Biochemist: The target is a SusC/RagA family TonB-linked outer membrane protein from Marinilabiliaceae, or possibly one domain of it: MKKALLLFAMVTFMSMSSFTGEKNNKAKATVVAKTSINGSVMDETTGETLVGVEVILEGTDLKTYTDFDGHFTFDGVSVGKYTVNAKLISYNEIKGRELKVEASTHNHIAFKMKQANK

The starting nanobody, numbered sequentially like the target, is: EVQLVESGGGLVQPGGSLRLSCAASGFTFRLYIMAWFRQAPGKEREFVAESIDVDRINYGASVVGRFTMSRDDSKNTVYLQMNSLRAEDTAVYYCAAVNQFDEDNEFDYWGQGTLVTVSS

In silico complex, binder last:
Amino acid sequence: MKKALLLFAMVTFMSMSSFTGEKNNKAKATVVAKTSINGSVMDETTGETLVGVEVILEGTDLKTYTDFDGHFTFDGVSVGKYTVNAKLISYNEIKGRELKVEASTHNHIAFKMKQANK
Amino acid sequence: EVQLVESGGGLVQPGGSLRLSCAASGFTFRLYIMAWFRQAPGKEREFVAESIDVDRINYGASVVGRFTMSRDDSKNTVYLQMNSLRAEDTAVYYCAAVNQFDEDNEFDYWGQGTLVTVSS
Repeated sequence: MKKALLLFAMVTFMSMSSFTGEKNNKAKATVVAKTSINGSVMDETTGETLVGVEVILEGTDLKTYTDFDGHFTFDGVSVGKYTVNAKLISYNEIKGRELKVEASTHNHIAFKMKQANK
Repeated sequence: EVQLVESGGGLVQPGGSLRLSCAASGFTFRLYIMAWFRQAPGKEREFVAESIDVDRINYGASVVGRFTMSRDDSKNTVYLQMNSLRAEDTAVYYCAAVNQFDEDNEFDYWGQGTLVTVSS
């Protein structure tokens, strides 16, 4: 019995500039807190945890690998919206998985990976 | 059937301490992320702490440094040690659980809660 995911993530912003007499305004950049992302990866068919899965936060330099329990962590991540990719030899690559990271809350993502030839 | 049963709530003076427990049954405990949430009257439910496993524990900003969560997989139980309590900590405290491999980001199971009142 799962509820639809409804997290209240406030991405504030943005403004429109409007000009009557040129005084500009730029929305103030929000300083966001840093937090962590935790994740788990398993084989979709067998349920076994997958070690050594390369996990990348797209658009950043952050990359990590799953441990023997199929777990990974990114530390020092700014709040925001990220695209997470996962890759392991002999498995279909997961690309484009979105995660909204919030301060002081549950930031967990799970991957179920399918073997490449079925 | 899944059950989460909180205990340990009560009345305590400011600056005091309480230890909450949540006993879980009906699922393979080590596969679940366990968390504490709280809700004060008239406010939205607030994240307090979570235990991804025995070693990976995260805290909400309002409680970090004062509360300590721990987990005992052999007893299917999580704990919340609450120190330096203040009136603002008055709330019903809920235990919650979600399978770490569920792809959505929402807790599936909730206890009925235990009331913590911090008052002179």

Structural biologist: All structures and binding effects here are computed, not measured.

Biochemist: Is F101H something I'd regret ordering, binding-wise?

Structural biologist: Probably; predicted binding gets worse. The binder's Phe101, in CDR3, rests against the target's Ser40, Val41 and Met42. With histidine, the complex cannot be placed reliably. A smaller, more polar ring may suit that partly greasy patch less well.

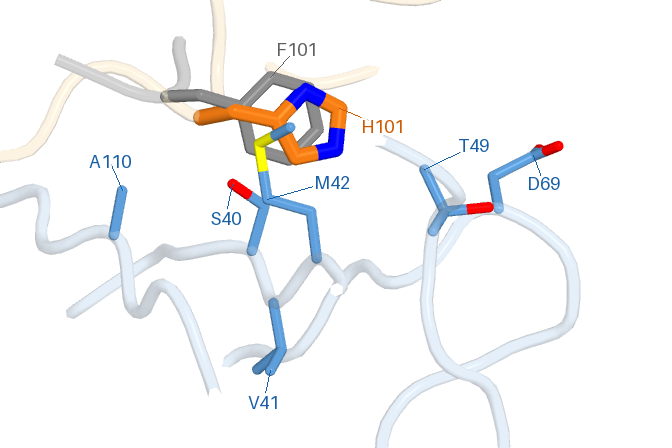
F101H near target Ser40, Val41 and Met42, with the old side chain gray, the new one orange and target residues blue. Only one of the repeated predictions is pictured each time, with dashes for its possible hydrogen bonds; the text follows the consensus of the predictions, so the two can differ.

Biochemist: What's the verdict on F101D?

Structural biologist: Unfavourable, with weaker predicted binding and another uncertain pose. Aspartate replaces the ring with a short, charged group that is costly to bury, which again suggests that the target's Val41 and Met42 prefer a hydrophobic partner.

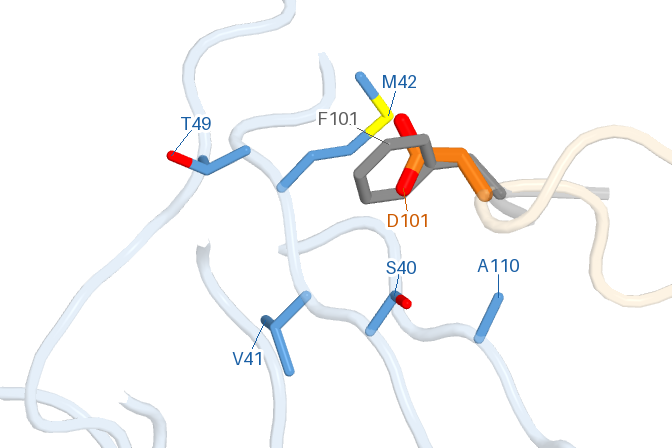
F101D, overlaid on the earlier pose, near target Ser40, Val41 and Met42.

Biochemist: Rate N58S as positive, negative, or null for affinity.

Structural biologist: Null, most likely, going by the prediction. Asn58 in CDR2 only grazes the target's Ser36 and Asn38, so shortening it may sacrifice little. The serine mutant's placement is unreliable, though, and we keep the starting design.

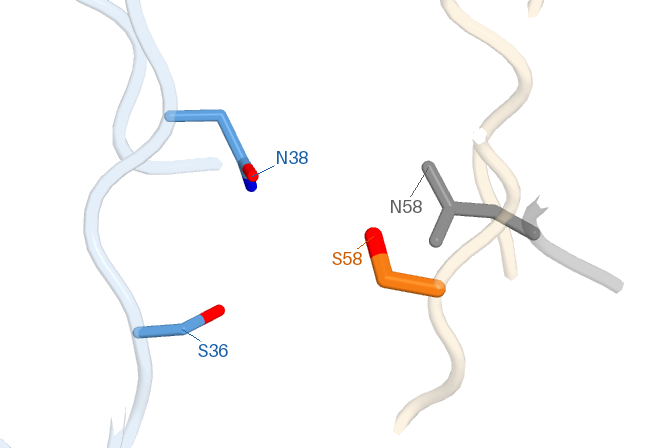
N58S beside target Ser36 and Asn38.

Biochemist: Does Q100I favour binding or disfavour it?

Structural biologist: Disfavours it, in the model. Gln100 in CDR3 lies against the target's Ser40 and hydrogen-bonds to both that residue and His71. The mutant has no trustworthy pose, but isoleucine's side chain cannot form those bonds, a plausible reason for the loss.

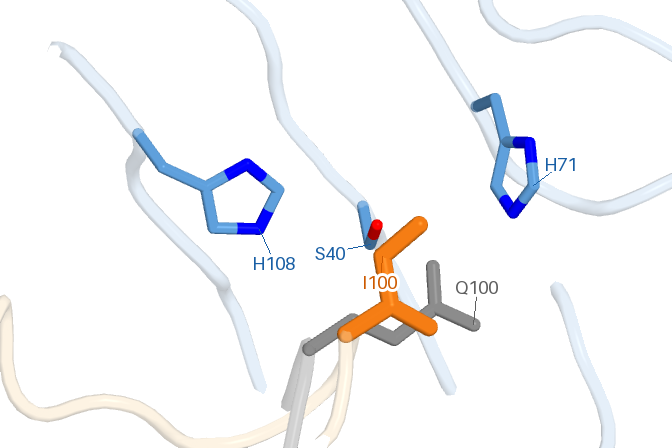
Q100I near target Ser40, His71 and His108.

Biochemist: Would N58Y strengthen how the binder grips the target?

Structural biologist: No, it is predicted to weaken the grip. The light touch on the target's Ser36 and Asn38 gives way to an unresolved binding mode. Since serine is tolerated here, the bulky ring may be the difficulty.

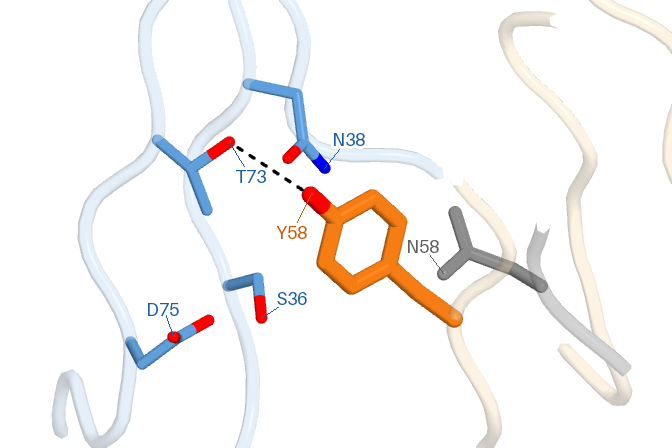
N58Y near target Ser36, Asn38 and Thr73.

Biochemist: Any binding penalty from D102E?

Structural biologist: None predicted, and no bonus either. Either acid at this CDR3 position just brushes the target's Ala110. The binder's neighbouring Glu103 gains a hydrogen bond to the backbone of target Lys112, without evident benefit. The starting design remains the current lead.

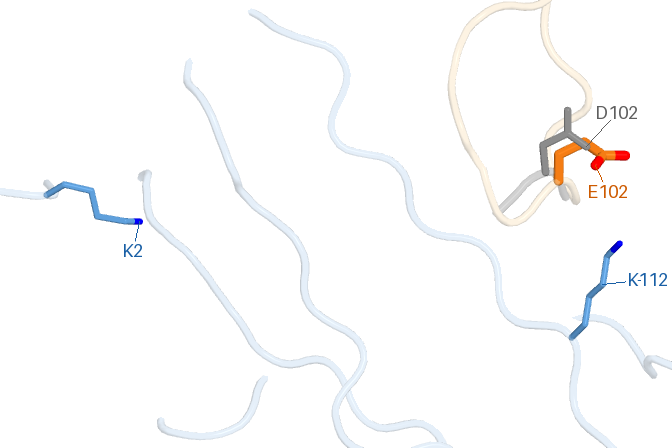
D102E with target Lys2 and Lys112.

Biochemist: Would I regret ordering I52L?

Structural biologist: No, it improves predicted binding and joins the current lead. Like isoleucine, leucine at this CDR2 position sits against the target's Asn38, but the pose shifts and the binder's Glu103 bonds to the backbone of target Lys112. That bond also appears with D102E, to no advantage, so leucine's different branching may matter more, perhaps by letting the binder settle better.

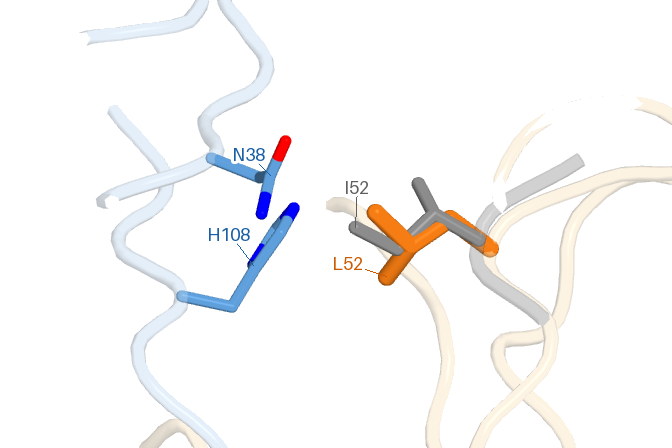
I52L near target Asn38 and His108.

Biochemist: What's the verdict on N58E?

Structural biologist: Very favourable: predicted binding improves greatly, and we carry it forward alongside I52L. Where asparagine only skims the surface, glutamate hydrogen-bonds to the target's Asn38, plausibly thanks to its longer reach.

The pose moves too. The binder's Leu52 now meets target His108, and its Asp53 bonds to target His71 while nearing the like-charged Asp67. Meanwhile, the binder's Arg56 loses a hydrogen bond to His71, Glu103 loses its bond to Lys112, and Asn105 no longer leans on His108. The gain may therefore reflect the whole rearrangement.

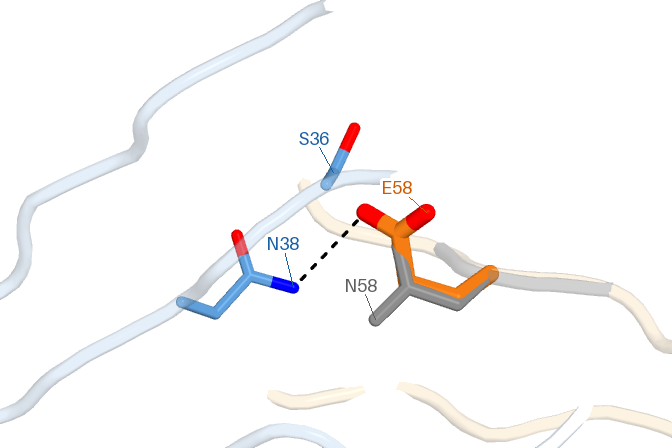
N58E beside target Ser36 and Asn38, with the old binder overlaid on the new pose.

Biochemist: Is E103A positive, negative, or null for affinity?

Structural biologist: Strongly negative, by the prediction. In the current lead, Glu103 in CDR3 makes only glancing contact with the target's Lys112, yet alanine leaves the pose in doubt. So faint a contact doesn't explain the drop, although lost charge attraction could contribute.

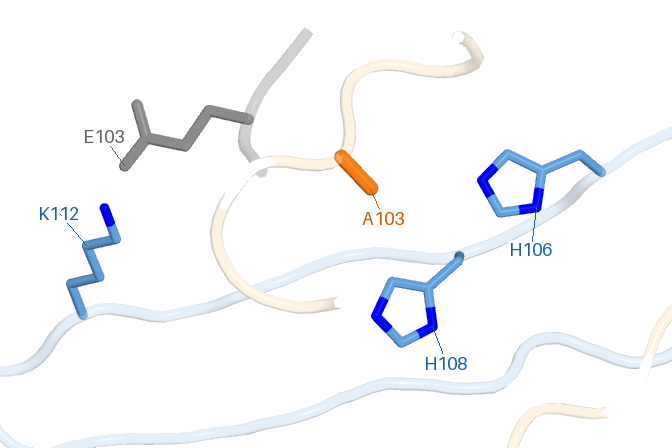
E103A, overlaid on the earlier pose, near target His106, His108 and Lys112.

Biochemist: Does D108E favour binding or disfavour it?

Structural biologist: It heavily disfavours modelled binding. Neither acid at the binder's position 108, in CDR3, keeps a stable contact with the target, so the contacts offer no explanation. An effect on the loop's shape is only a guess.

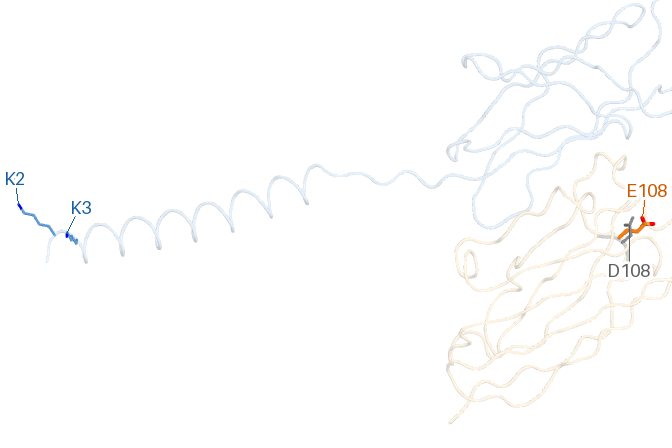
D108E with target Lys2 and Lys3.

Biochemist: Would R56L strengthen the grip?

Structural biologist: No, the predicted grip is much weaker. Arg56 in CDR2 lies against the target's Asn38, His71 and Phe72, forms a salt bridge with Asp67, and hydrogen-bonds to Thr73 and the His71 backbone. Leucine retains only its contact with His71.

In the shifted pose, the binder's Glu58 gains a bond to target Ser36, but its Asp53 approaches another acid, target Asp69. Removing the positive charge probably hurts in such acidic surroundings.

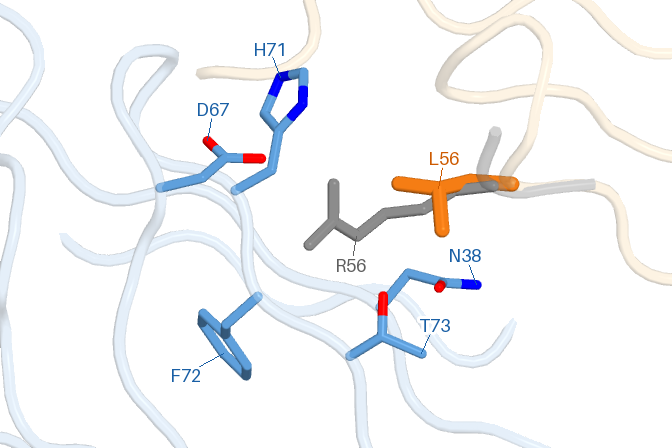
R56L among target Asn38, Asp67, His71, Phe72 and Thr73.

Biochemist: Any binding penalty from R56M?

Structural biologist: Yes, a large predicted penalty, and no dependable pose. Methionine is long and flexible like arginine, but cannot replace its salt bridge to the target's Asp67 or its hydrogen bonding. Together with leucine, it suggests that hydrophobic contact alone is insufficient here.

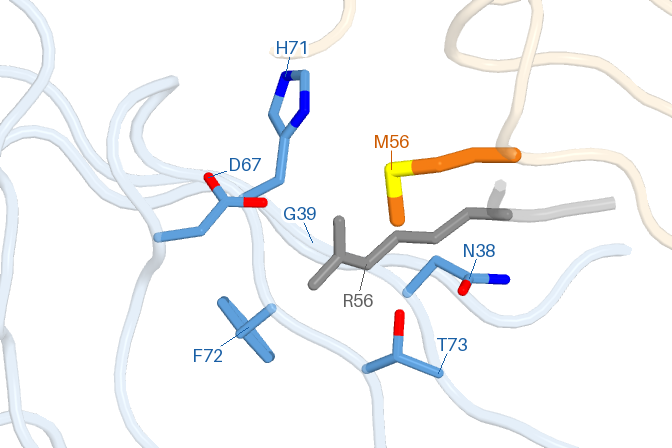
R56M among target Asn38, Asp67, His71 and Thr73.

Biochemist: Is L52F an order I'd regret?

Structural biologist: Probably; predicted binding gets far worse. Leu52 now nestles against the target's His71 and His108, whereas the phenylalanine mutant cannot be positioned with confidence. A rigid ring may be too large for a space that accommodates isoleucine or leucine.

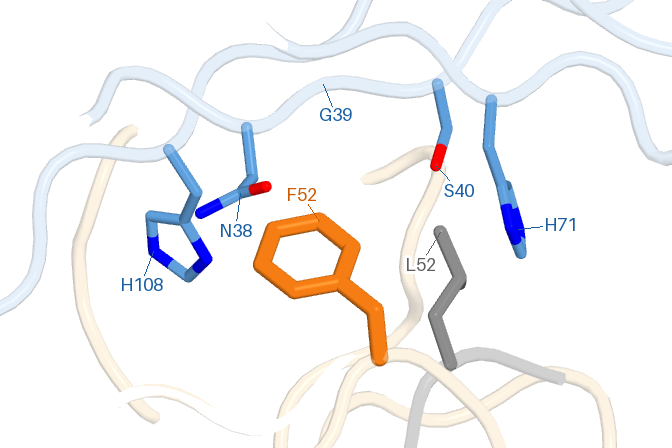
L52F near target Asn38, His71 and His108.

Biochemist: What's your verdict on D53L?

Structural biologist: Very unfavourable, with much weaker predicted binding. Asp53 in CDR2 sits uncomfortably near the target's Asp67, but also touches and hydrogen-bonds to His71. Leucine removes both the repelling charge and the bonding group, and the pose becomes uncertain. I infer that the polar contact is worth more than the repulsion costs.

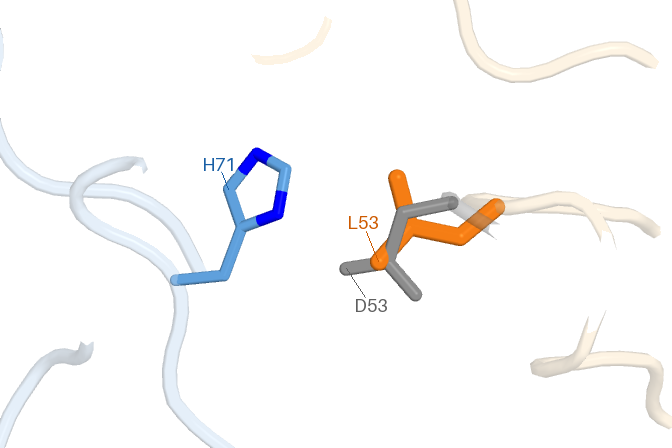
D53L beside target His71.

Biochemist: Rate L31R for affinity: positive, negative, or null?

Structural biologist: Positive, according to the prediction, so Arg31 enters the current lead with Leu52 and Glu58. Leu31 in CDR1 has no lasting contact with the target. Arginine hydrogen-bonds to the backbone of Gly47, in a target loop. Its length and donor groups seem to put an idle position to work.

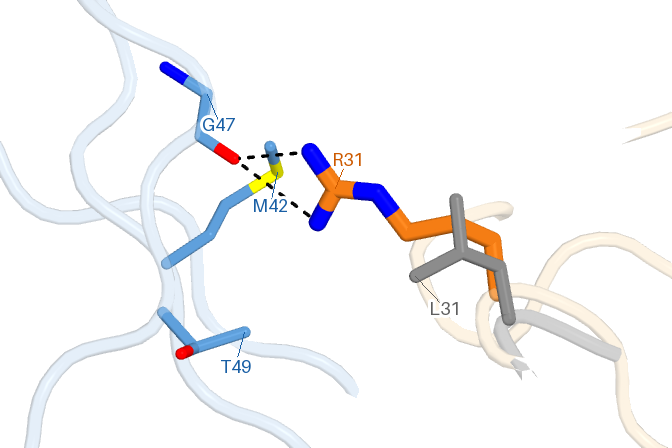
L31R near target Met42, Gly47 and Thr49.

Biochemist: Does E50L favour or disfavour binding?

Structural biologist: Disfavours it sharply, in the model. Glu50 in CDR2 both touches and hydrogen-bonds to the target's His106, while leucine only touches it. The pose shifts, the binder's Ile33 leaves His106, and its framework residues Phe47 and Ala61 lose hold of target Ser104. Glutamate's bond may keep that whole target loop aligned with the binder.

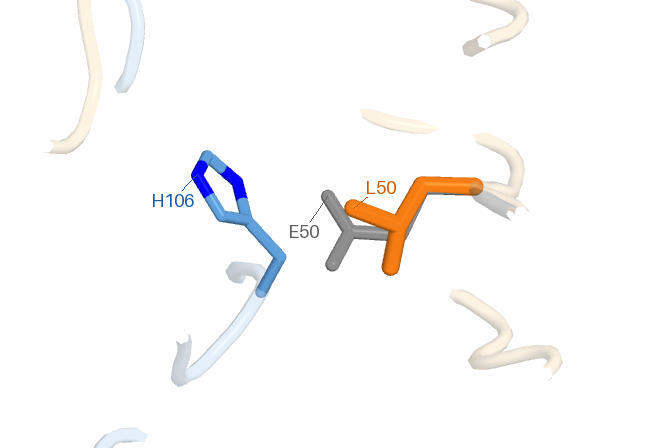
E50L beside target His106, with the old binder overlaid on the new pose.

Biochemist: Would I33G tighten the binder's hold?

Structural biologist: No, it is expected to loosen it greatly. Ile33 in CDR1 presses against the target's His106 and His108. The glycine mutant has no convincing pose; removing the side chain presumably strips support from those rings and may make the loop floppier.

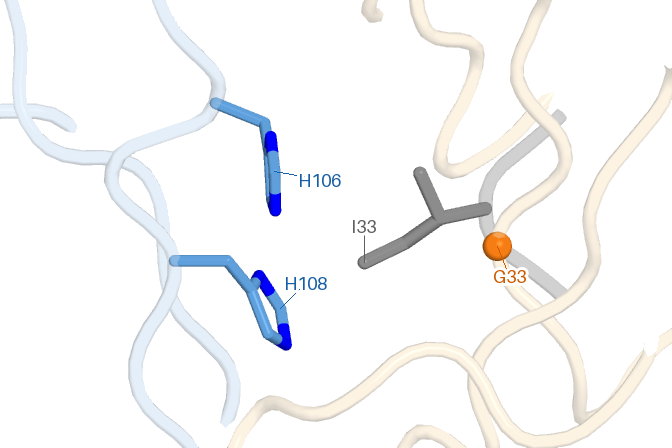
I33G near target His106 and His108.

Biochemist: Any binding penalty from E50Y?

Structural biologist: Yes, a predicted penalty, though milder than with leucine. Tyrosine still touches the target's His106, but now contacts Asn38 and hydrogen-bonds there instead. As the pose shifts, the binder's Ile33 and the Asn105 side chain disengage from His106, although Asn105 gains a backbone bond to it. Both replacements for Glu50 thus lose its bond to His106, and tyrosine's new contacts may partly compensate.

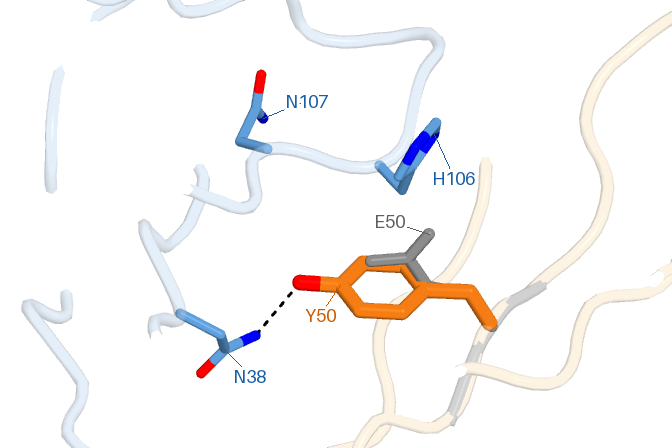
E50Y near target Asn38 and His106, with the old binder overlaid on the new pose.

Biochemist: Would I regret ordering N105L?

Structural biologist: Probably; predicted binding falls steeply. Asn105 in CDR3 rests against the target's His106 and hydrogen-bonds to it and to the His108 backbone. Leucine, similar in size but nonpolar, merely touches His108. The binder's Ile33 also loses His106, and Phe47 and Ala61 lose target Ser104. This echoes E50L, suggesting that polar bonds around His106 secure the neighbouring contacts.

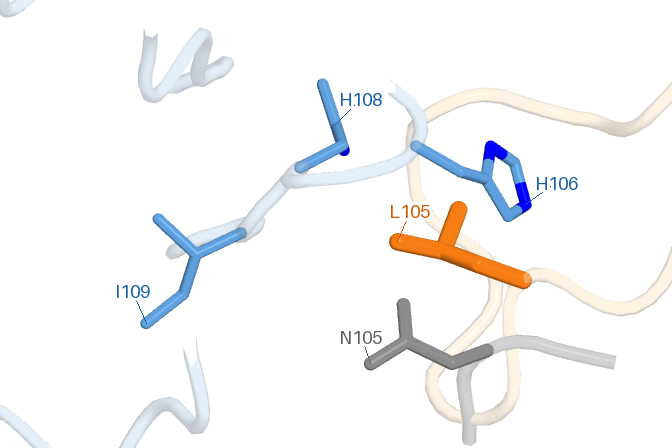
N105L near target His106, His108 and Ile109.

Biochemist: Which design comes out best overall?

Structural biologist: The one carrying L31R/I52L/N58E. It has a confidently modelled interface and far better predicted binding than the start, with N58E providing the largest step.

Its sequence is: EVQLVESGGGLVQPGGSLRLSCAASGFTFRRYIMAWFRQAPGKEREFVAESLDVDRIEYGASVVGRFTMSRDDSKNTVYLQMNSLRAEDTAVYYCAAVNQFDEDNEFDYWGQGTLVTVSS

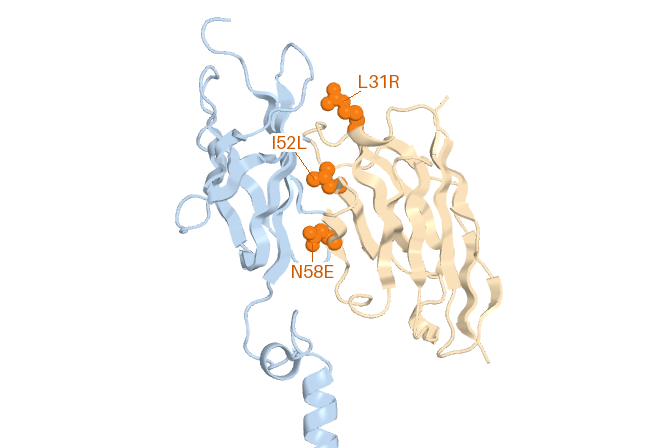
The whole final complex, with the target pale blue, the binder pale orange and side chains that differ from the start as orange spheres.

Biochemist: So what does this target want from a binder?

Structural biologist: The predictions favour polar partners for its histidines, supported by well-fitted hydrophobic side chains. Around target His106 and His108, that means the binder's Glu50 and Asn105 for hydrogen bonds and Ile33 for close contact. The binder's Phe107 also touches His106, while Phe47 and Ala61 hold the loop at target Ser104, though these positions are untested.

Around target His71, they favour Asp53 and Gln100 for hydrogen bonds, a leucine at 52, and Arg56 to pair with target Asp67. Phe101 suits the target's Val41 and Met42. Long polar side chains, Glu58 and Arg31, reach target Asn38 and the Gly47 backbone. The binder's Glu103, which forms a salt bridge with target Arg97 in the final model, is worth keeping, as is Asp108, for reasons that remain unclear.

They argue against swapping those polar anchors for hydrophobic residues, putting aromatic rings at binder positions 50, 52 or 58, removing the side chain at 33, or making 101 polar.